Design review of a nanobody against an archaeal KH domain-containing protein

The starting design is a 114-residue nanobody that lays its CDR2 across the strands of an archaeal KH domain-containing protein, while its CDR3 reaches a neighboring helical region. Nothing here was tested in an assay: the structures and all effects on binding are computed.

Target: MAFFKDKTGVSPINCIGVNGSIIFVVESGSAKKAVGQNGEKVKAISSALKKDIKIVERGKTMEDTIEKFIYPIPFNSSKVVKGTLAILLKNPEDRKKLNGNGRKTLRQLRELVKMYHQNVRSVQLL

Starting design: QVQLQESGGGLVQAGGSLRLSCAASGSIGSDSYMGWYRQAPGKQREFVAISYGEIEFYAGSVKGRFTISRDNAKNTVYLQMNSLEPEDTAVYYCNVVQNDQSYWGQGTQVTVSA

Predicted starting complex, target first:
Amino acid sequence: MAFFKDKTGVSPINCIGVNGSIIFVVESGSAKKAVGQNGEKVKAISSALKKDIKIVERGKTMEDTIEKFIYPIPFNSSKVVKGTLAILLKNPEDRKKLNGNGRKTLRQLRELVKMYHQNVRSVQLL
Amino acid sequence: QVQLQESGGGLVQAGGSLRLSCAASGSIGSDSYMGWYRQAPGKQREFVAISYGEIEFYAGSVKGRFTISRDNAKNTVYLQMNSLEPEDTAVYYCNVVQNDQSYWGQGTQVTVSA
Repeated sequence: MAFFKDKTGVSPINCIGVNGSIIFVVESGSAKKAVGQNGEKVKAISSALKKDIKIVERGKTMEDTIEKFIYPIPFNSSKVVKGTLAILLKNPEDRKKLNGNGRKTLRQLRELVKMYHQNVRSVQLL
Repeated sequence: QVQLQESGGGLVQAGGSLRLSCAASGSIGSDSYMGWYRQAPGKQREFVAISYGEIEFYAGSVKGRFTISRDNAKNTVYLQMNSLEPEDTAVYYCNVVQNDQSYWGQGTQVTVSA
């Protein structure tokens, strides 16, 4: 999106809308440039678009992207079966950290992983 | 609200087999998942296997030797343990997660002698 490049100097790979937020996907190593010092560039975009803004670096695989998105929460593995992405967390107690805010993080992750598996309709933490 | 009862543990020689069972009391919803964890003396509890619908995960150390299965009509999960090794010695715990609540059994001891 040209607006994002004009404000950050970074060309996004993808732009994903999820209720009340927009995720801009950038190449690995570009996130700091896009965020700006103390998050100033992201704040400017958020004000202009009246949306919460997240910047996510694209991983080489779906699991690389998951790892970055839920950092610092570790997971052991994942599978996609019949439209469900199941993520096996390393520590099951961490489910509460990801299920918060009406499952906003999981909805964002669901849309984000569609870059790799277009048919994902739900995310389940195990 | 959900009570879990493990059974089937015991003493077995290396190379042997055991089948663990975990019966859940109460209402278990369709979005629940059931699994097994274990804890050896002096170690942290570790993941063994989990079942959610058609999805199964296994710890690398047990893959190919252990098989999880579930009988939804009986609200029971099983762990078939084959080719047991002394390193499998631990207390095995059943785990059920439903409505973001985690339930644990009291554990059943599995001891594998050389």

Numbering is sequential along each chain and follows no antibody scheme. In CDR2, binder I50, Y52, I55 and F57 cover a strand surface that includes target V81, A86, L88 and L126. Binder Y33 in CDR1 and V97 and D100 in CDR3 meet target R95, N99 and R103. Framework residues Y37 and F47 rest on target P92 and L88. Edits are always to the binder, and each design is compared with the working design, the best one so far.

The first design is I55Y/D100W. I55 in CDR2 lies against target V81 and A86, and D100 in CDR3 makes a hydrogen bond to target N99 and a salt bridge to R103. This variant is predicted to bind far less avidly than the starting design and is dropped. It has no reliable pose. Tyrosine may crowd the small hydrophobic patch, or tryptophan may suit the polar site poorly, but the two cannot be separated.

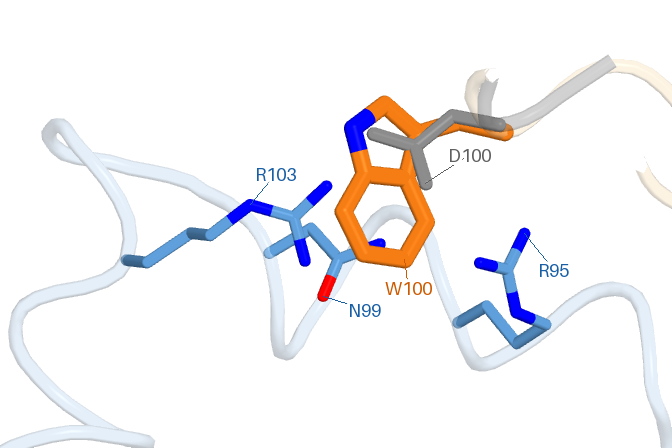
D100W near target R95, N99 and R103, with the variant laid onto the earlier pose, the old side chain gray, the new one orange and target residues blue. Here and below, any dashes link polar atoms that lie close in one sampled model; the discussion ignores those that don't recur across predictions.

I55L/V97E changes the same isoleucine along with V97 in CDR3, which leans on target R95. The pair appears to impair predicted binding severely, and the starting design stays. Again no trustworthy pose emerges. A glutamate near an arginine looks attractive, but it may pay a cost for burial, and leucine branches differently from isoleucine. Either could be responsible.

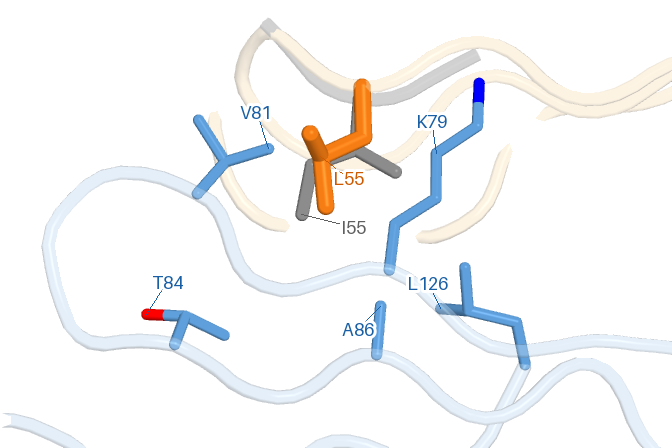
I55L near target V81, A86 and L126, with the variant laid onto the earlier pose.

Next is Y33R/D100Y. Y33 in CDR1 hydrogen-bonds to target R95 and the L125 backbone and touches L126, while D100 holds its links to target N99 and R103. Here the edits raise predicted binding, and both enter the working design. R33 keeps only the L126 contact, Y100 lies against target K96, and binder I50 moves from target L126 to L88. The original polar bonds are evidently replaceable, although the contacts do not explain the gain or assign it to one edit.

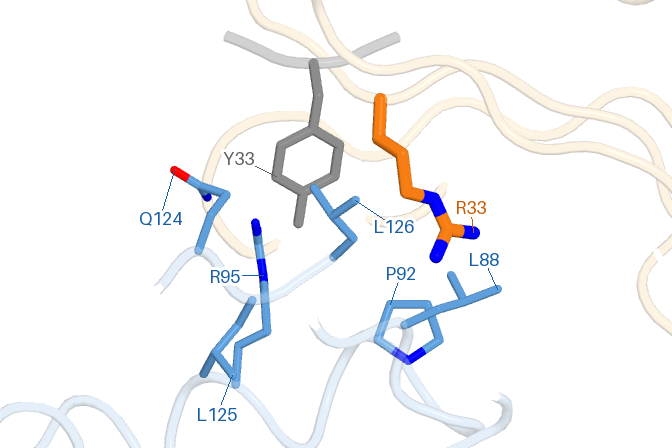
Y33R with target R95, Q124, L125 and L126.

R33L/E54Y replaces R33, which touches target L126, and E54 in CDR2, which forms a salt bridge with target K82. The variant loses affinity in the prediction and is set aside. L33 still meets L126, and Y54 rests on target V81 and K82. The pose shifts, so that binder Y37 gains a hydrogen bond to target R95 while F57 leaves target S77 and A86. The lost salt bridge or the looser seating of F57 may outweigh the new contacts.

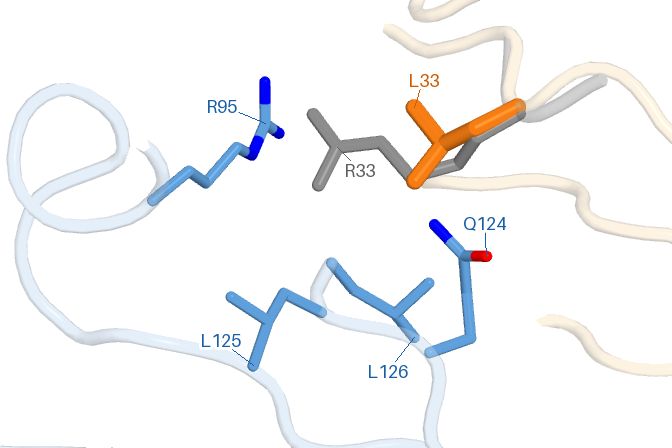
R33L with target R95, Q124 and L126, the old binder laid onto the new pose.

In I50L/S102G, the CDR2 isoleucine being replaced sits on target L88, and the CDR3 serine only grazes target E93. The variant is expected to bind less avidly than the working design, which is retained. L50 contacts target L126 instead of L88, G102 makes no lasting contact, and binder Y100 leaves target K96. Altered packing and a more flexible CDR3 are both plausible causes.

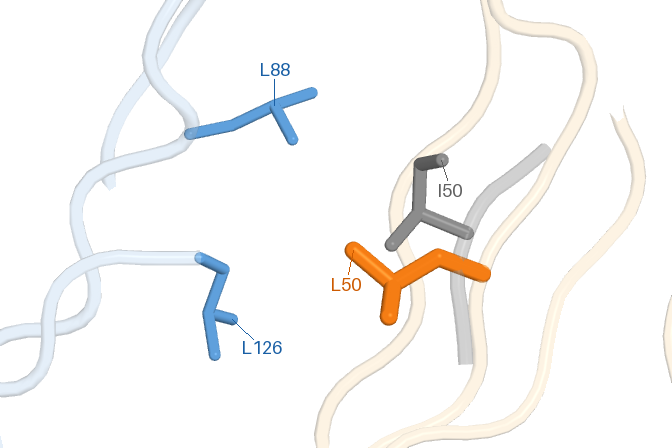
I50L with target L88 and L126.

F57Y adds a hydroxyl to the CDR2 ring that spans target S77, S78, K79, A86, L88 and L126. The edit appears to impair modelled binding sharply and is not kept. No dependable pose is found. Since this is the only change, the hydroxyl is the likely problem, perhaps because it would be buried among hydrophobic side chains without a partner.

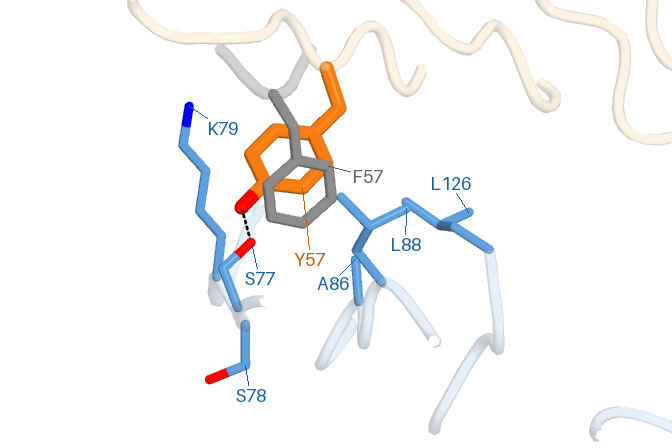
F57Y with target S77, K79, A86, L88 and L126.

G53M puts a side chain on a CDR2 glycine that has no stable contact with the target. Here the edit lowers predicted binding, so glycine stays. M53 finds no steady partner either, and binder Y100 loses target K96. The local contacts offer no explanation, though an indirect effect on the loop is possible.

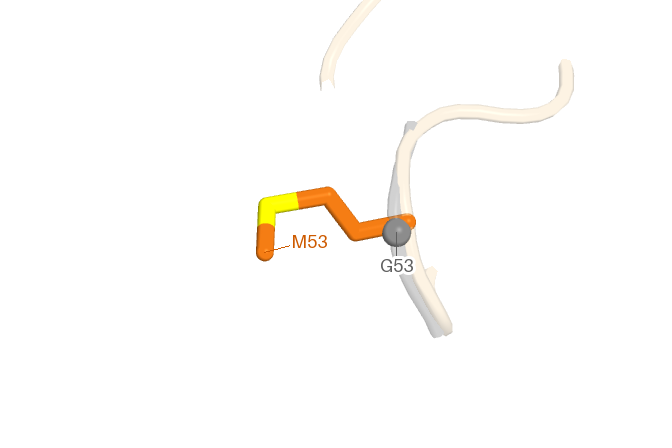
G53M, with no target residue close enough to be drawn.

N99G removes the side chain of a CDR3 asparagine that likewise has no regular target partner. The variant gains predicted affinity and becomes the working design. The backbone of G99 now hydrogen-bonds to target R95. Glycine allows backbone angles that are difficult for most residues, which probably lets the loop approach the target more closely.

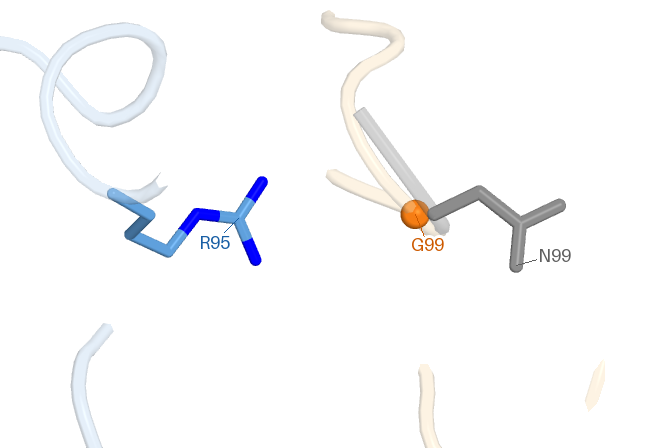
N99G with target R95.

F57W enlarges the ring that covers target S77 through K79, A86, L88 and L126. This variant is predicted to bind far less avidly than the working design and is dropped. W57 keeps all those neighbors and adds target I87, and binder Y37 and W104 gain contact with target P92. However, binder F47 leaves target N76, I55 leaves A86, and Y100 comes away from R95. The larger ring seems to fit only by unsettling other parts of this interface.

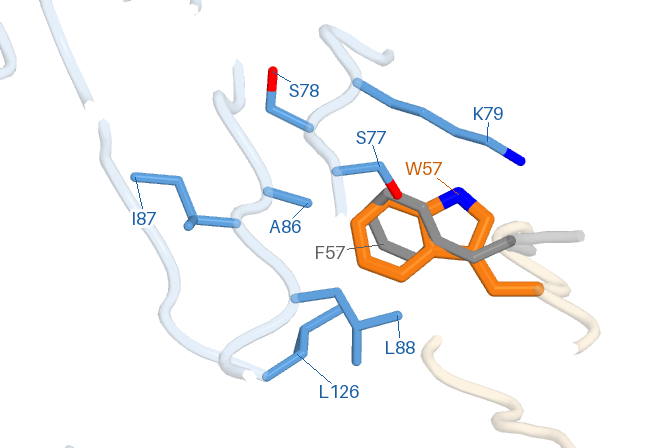
F57W with target S77, K79, A86, I87, L88 and L126.

R33F puts an aromatic ring in place of the CDR1 arginine that touches target L126. It appears to impair predicted binding, and R33 remains. F33 contacts target R95 as well as L126, and the pose shifts. Binder Y37 again bonds to target R95, but F47, I50 and I55 lose target N76, L88 and A86, respectively. The ring may gain its local packing at the expense of the fit along the strands.

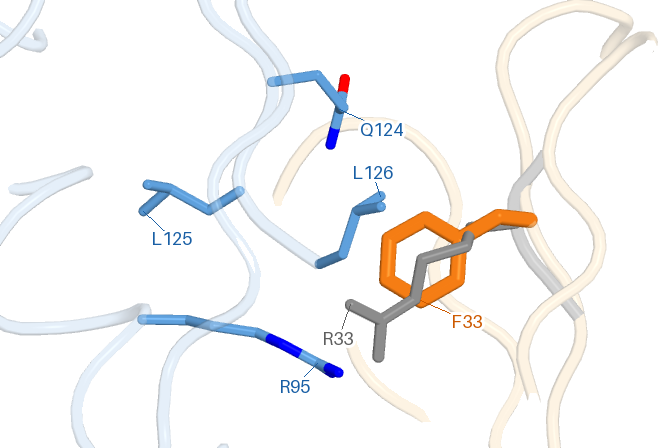
R33F with target R95, Q124 and L126, the old binder laid onto the new pose.

R33A/F57W shrinks the residue beside target L126 and enlarges the one spanning the strands from target S77 to L126. Here the pair raises predicted binding, and both edits are carried forward. In the shifted pose, A33 only brushes L126, and W57 covers target S77, S78, K79, L88 and L126, leaving A86 to binder Y52. Binder Y37 meets target P92 and bonds to R95, while the salt bridge from E54 to target K82 is lost.

Because F57W alone fared so poorly, alanine at 33 is what makes the difference alongside tryptophan. It plausibly gives the binder room to settle around the larger ring. The Y37 bond is unlikely to be the whole explanation, since it also formed with L33 and F33. R33A was not tried alone.

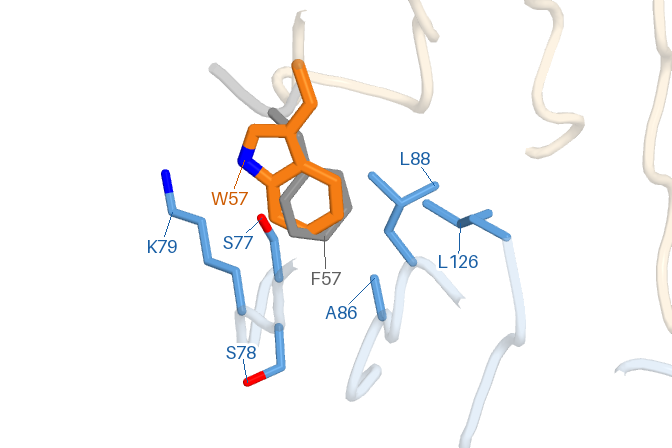
F57W with target S77, K79, A86, L88 and L126.

Y52F removes the hydroxyl from a CDR2 ring lying on target A86, Q124 and L126. The variant keeps its predicted affinity, and the working design retains tyrosine. F52 holds the same contacts and adds target T84, which suggests that the ring does the work and the hydroxyl contributes little.

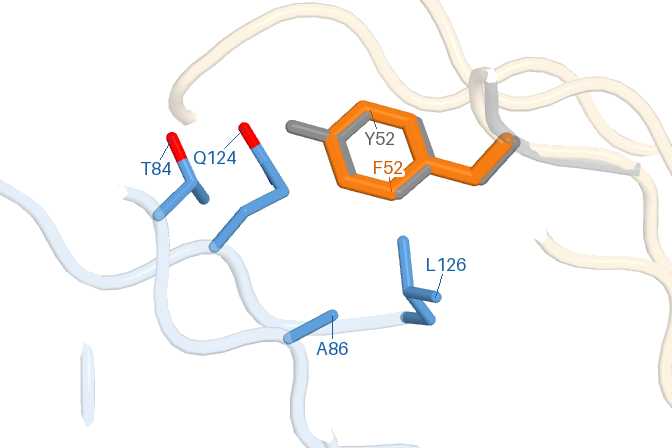
Y52F with target T84, A86, Q124 and L126.

Y52F/G53M combines that change, at the ring on target A86, Q124 and L126, with one at the adjacent glycine, which still has no steady partner. The variant is expected to bind about as well as the working design and is not adopted. F52 sits as before, and M53 now reaches target V81 without evident benefit. The earlier penalty for methionine therefore seems to depend on the surrounding sequence or pose.

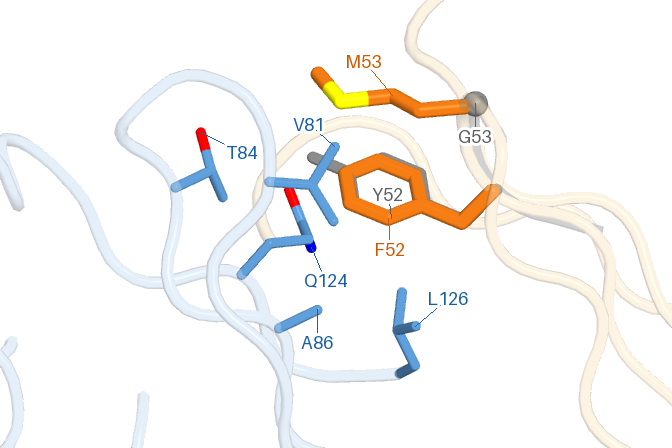
Y52F/G53M with target V81, T84, A86, Q124 and L126.

I50L/G99E alters I50, now resting on target L126, and G99, whose backbone in this pose bonds to target Q124. The pair appears to impair computed binding and is set aside. L50 keeps L126, but E99 has no lasting contact, and binder Y52 also loses Q124. Losing the backbone bond fits the earlier benefit of glycine. Still, I50L has now appeared in two weaker pairs and may share the blame.

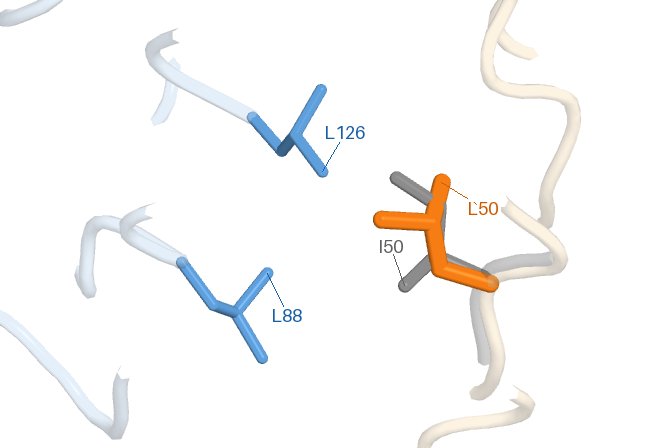
I50L with target L88 and L126.

N95D/Y100D places acids at binder N95, which hydrogen-bonds to target R95 from the base of CDR3, and at binder Y100, which lies against target N99. Here the edits keep predicted binding steady, and the working design is unchanged. D95 forms a salt bridge with R95, and D100 still touches target N99 without regaining the original bridge to R103. The cost of stripping water from the charges may cancel the attraction, or the two edits may offset each other.

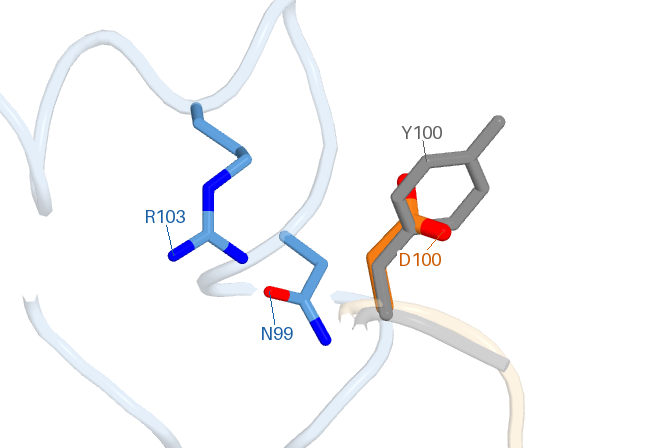
Y100D with target N99 and R103.

E54V/W57N replaces E54, now against target V81, and W57, which covers target S77 through K79, L88 and L126. The variant loses predicted affinity and is not kept. V54 preserves the V81 contact. N57 hydrogen-bonds to target S77 and touches L88 but gives up S78, K79 and L126. That loss of coverage is the likelier cause, although the edits were not separated.

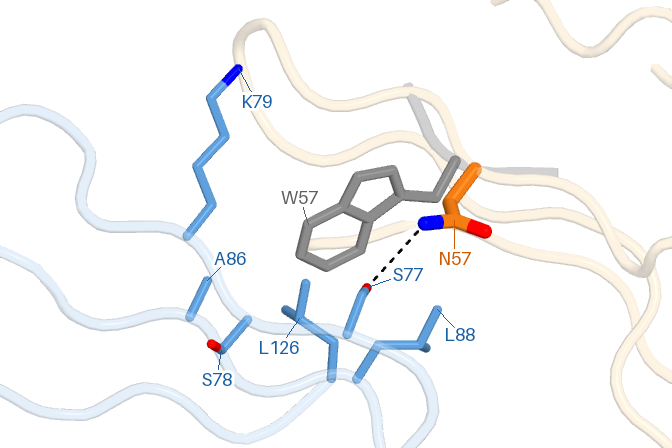
W57N with target S77, S78, K79, L88 and L126.

The best design overall is the one reached with R33A/F57W, which differs from the start by Y33A/F57W/N99G/D100Y. It is predicted to bind far better than the starting design, and its modelled interface is moderately confident.

Final design: QVQLQESGGGLVQAGGSLRLSCAASGSIGSDSAMGWYRQAPGKQREFVAISYGEIEWYAGSVKGRFTISRDNAKNTVYLQMNSLEPEDTAVYYCNVVQGYQSYWGQGTQVTVSA

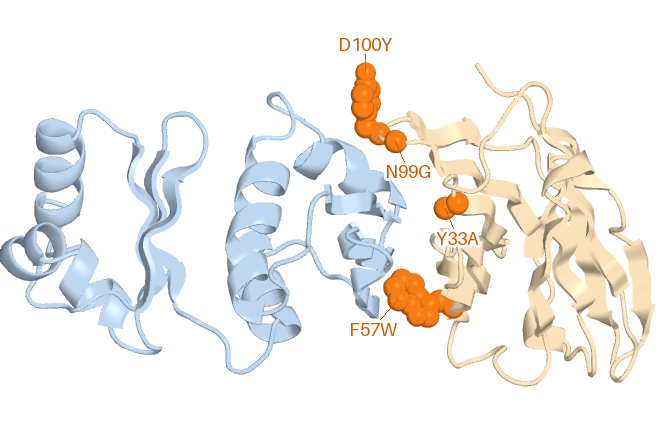
The final complex, with the target pale blue, the binder pale orange and the side chains that differ from the start as orange spheres.

The predictions favor broad, mostly hydrophobic coverage of the target's strands by CDR2. Binder position 57 is the most sensitive and does best with a large aromatic side chain across target S77 through K79, L88 and L126. Tryptophan is favored there when paired with alanine at 33, and phenylalanine when 33 is arginine. Position 52 can be either tyrosine or phenylalanine over target A86, Q124 and L126. Isoleucine remains the safest choice at 50 and 55, though replacements were tried only in pairs.

Near the helices, the predictions favor glycine at binder 99, leaving the backbone free to bond with the target. Binder Y37, N95 and S102 supply hydrogen bonds to target R95, while framework Y37 and W104 cover target P92 and F47 covers L88. Position 100 seems tolerant of tyrosine or aspartate, and salt bridges to target K82, R95 or R103 appear optional. The choices to avoid, on these predictions, are tyrosine or a small polar residue at 57, tryptophan at 57 together with arginine at 33, and added bulk at 33 that gains a local contact but disturbs the fit along the strands.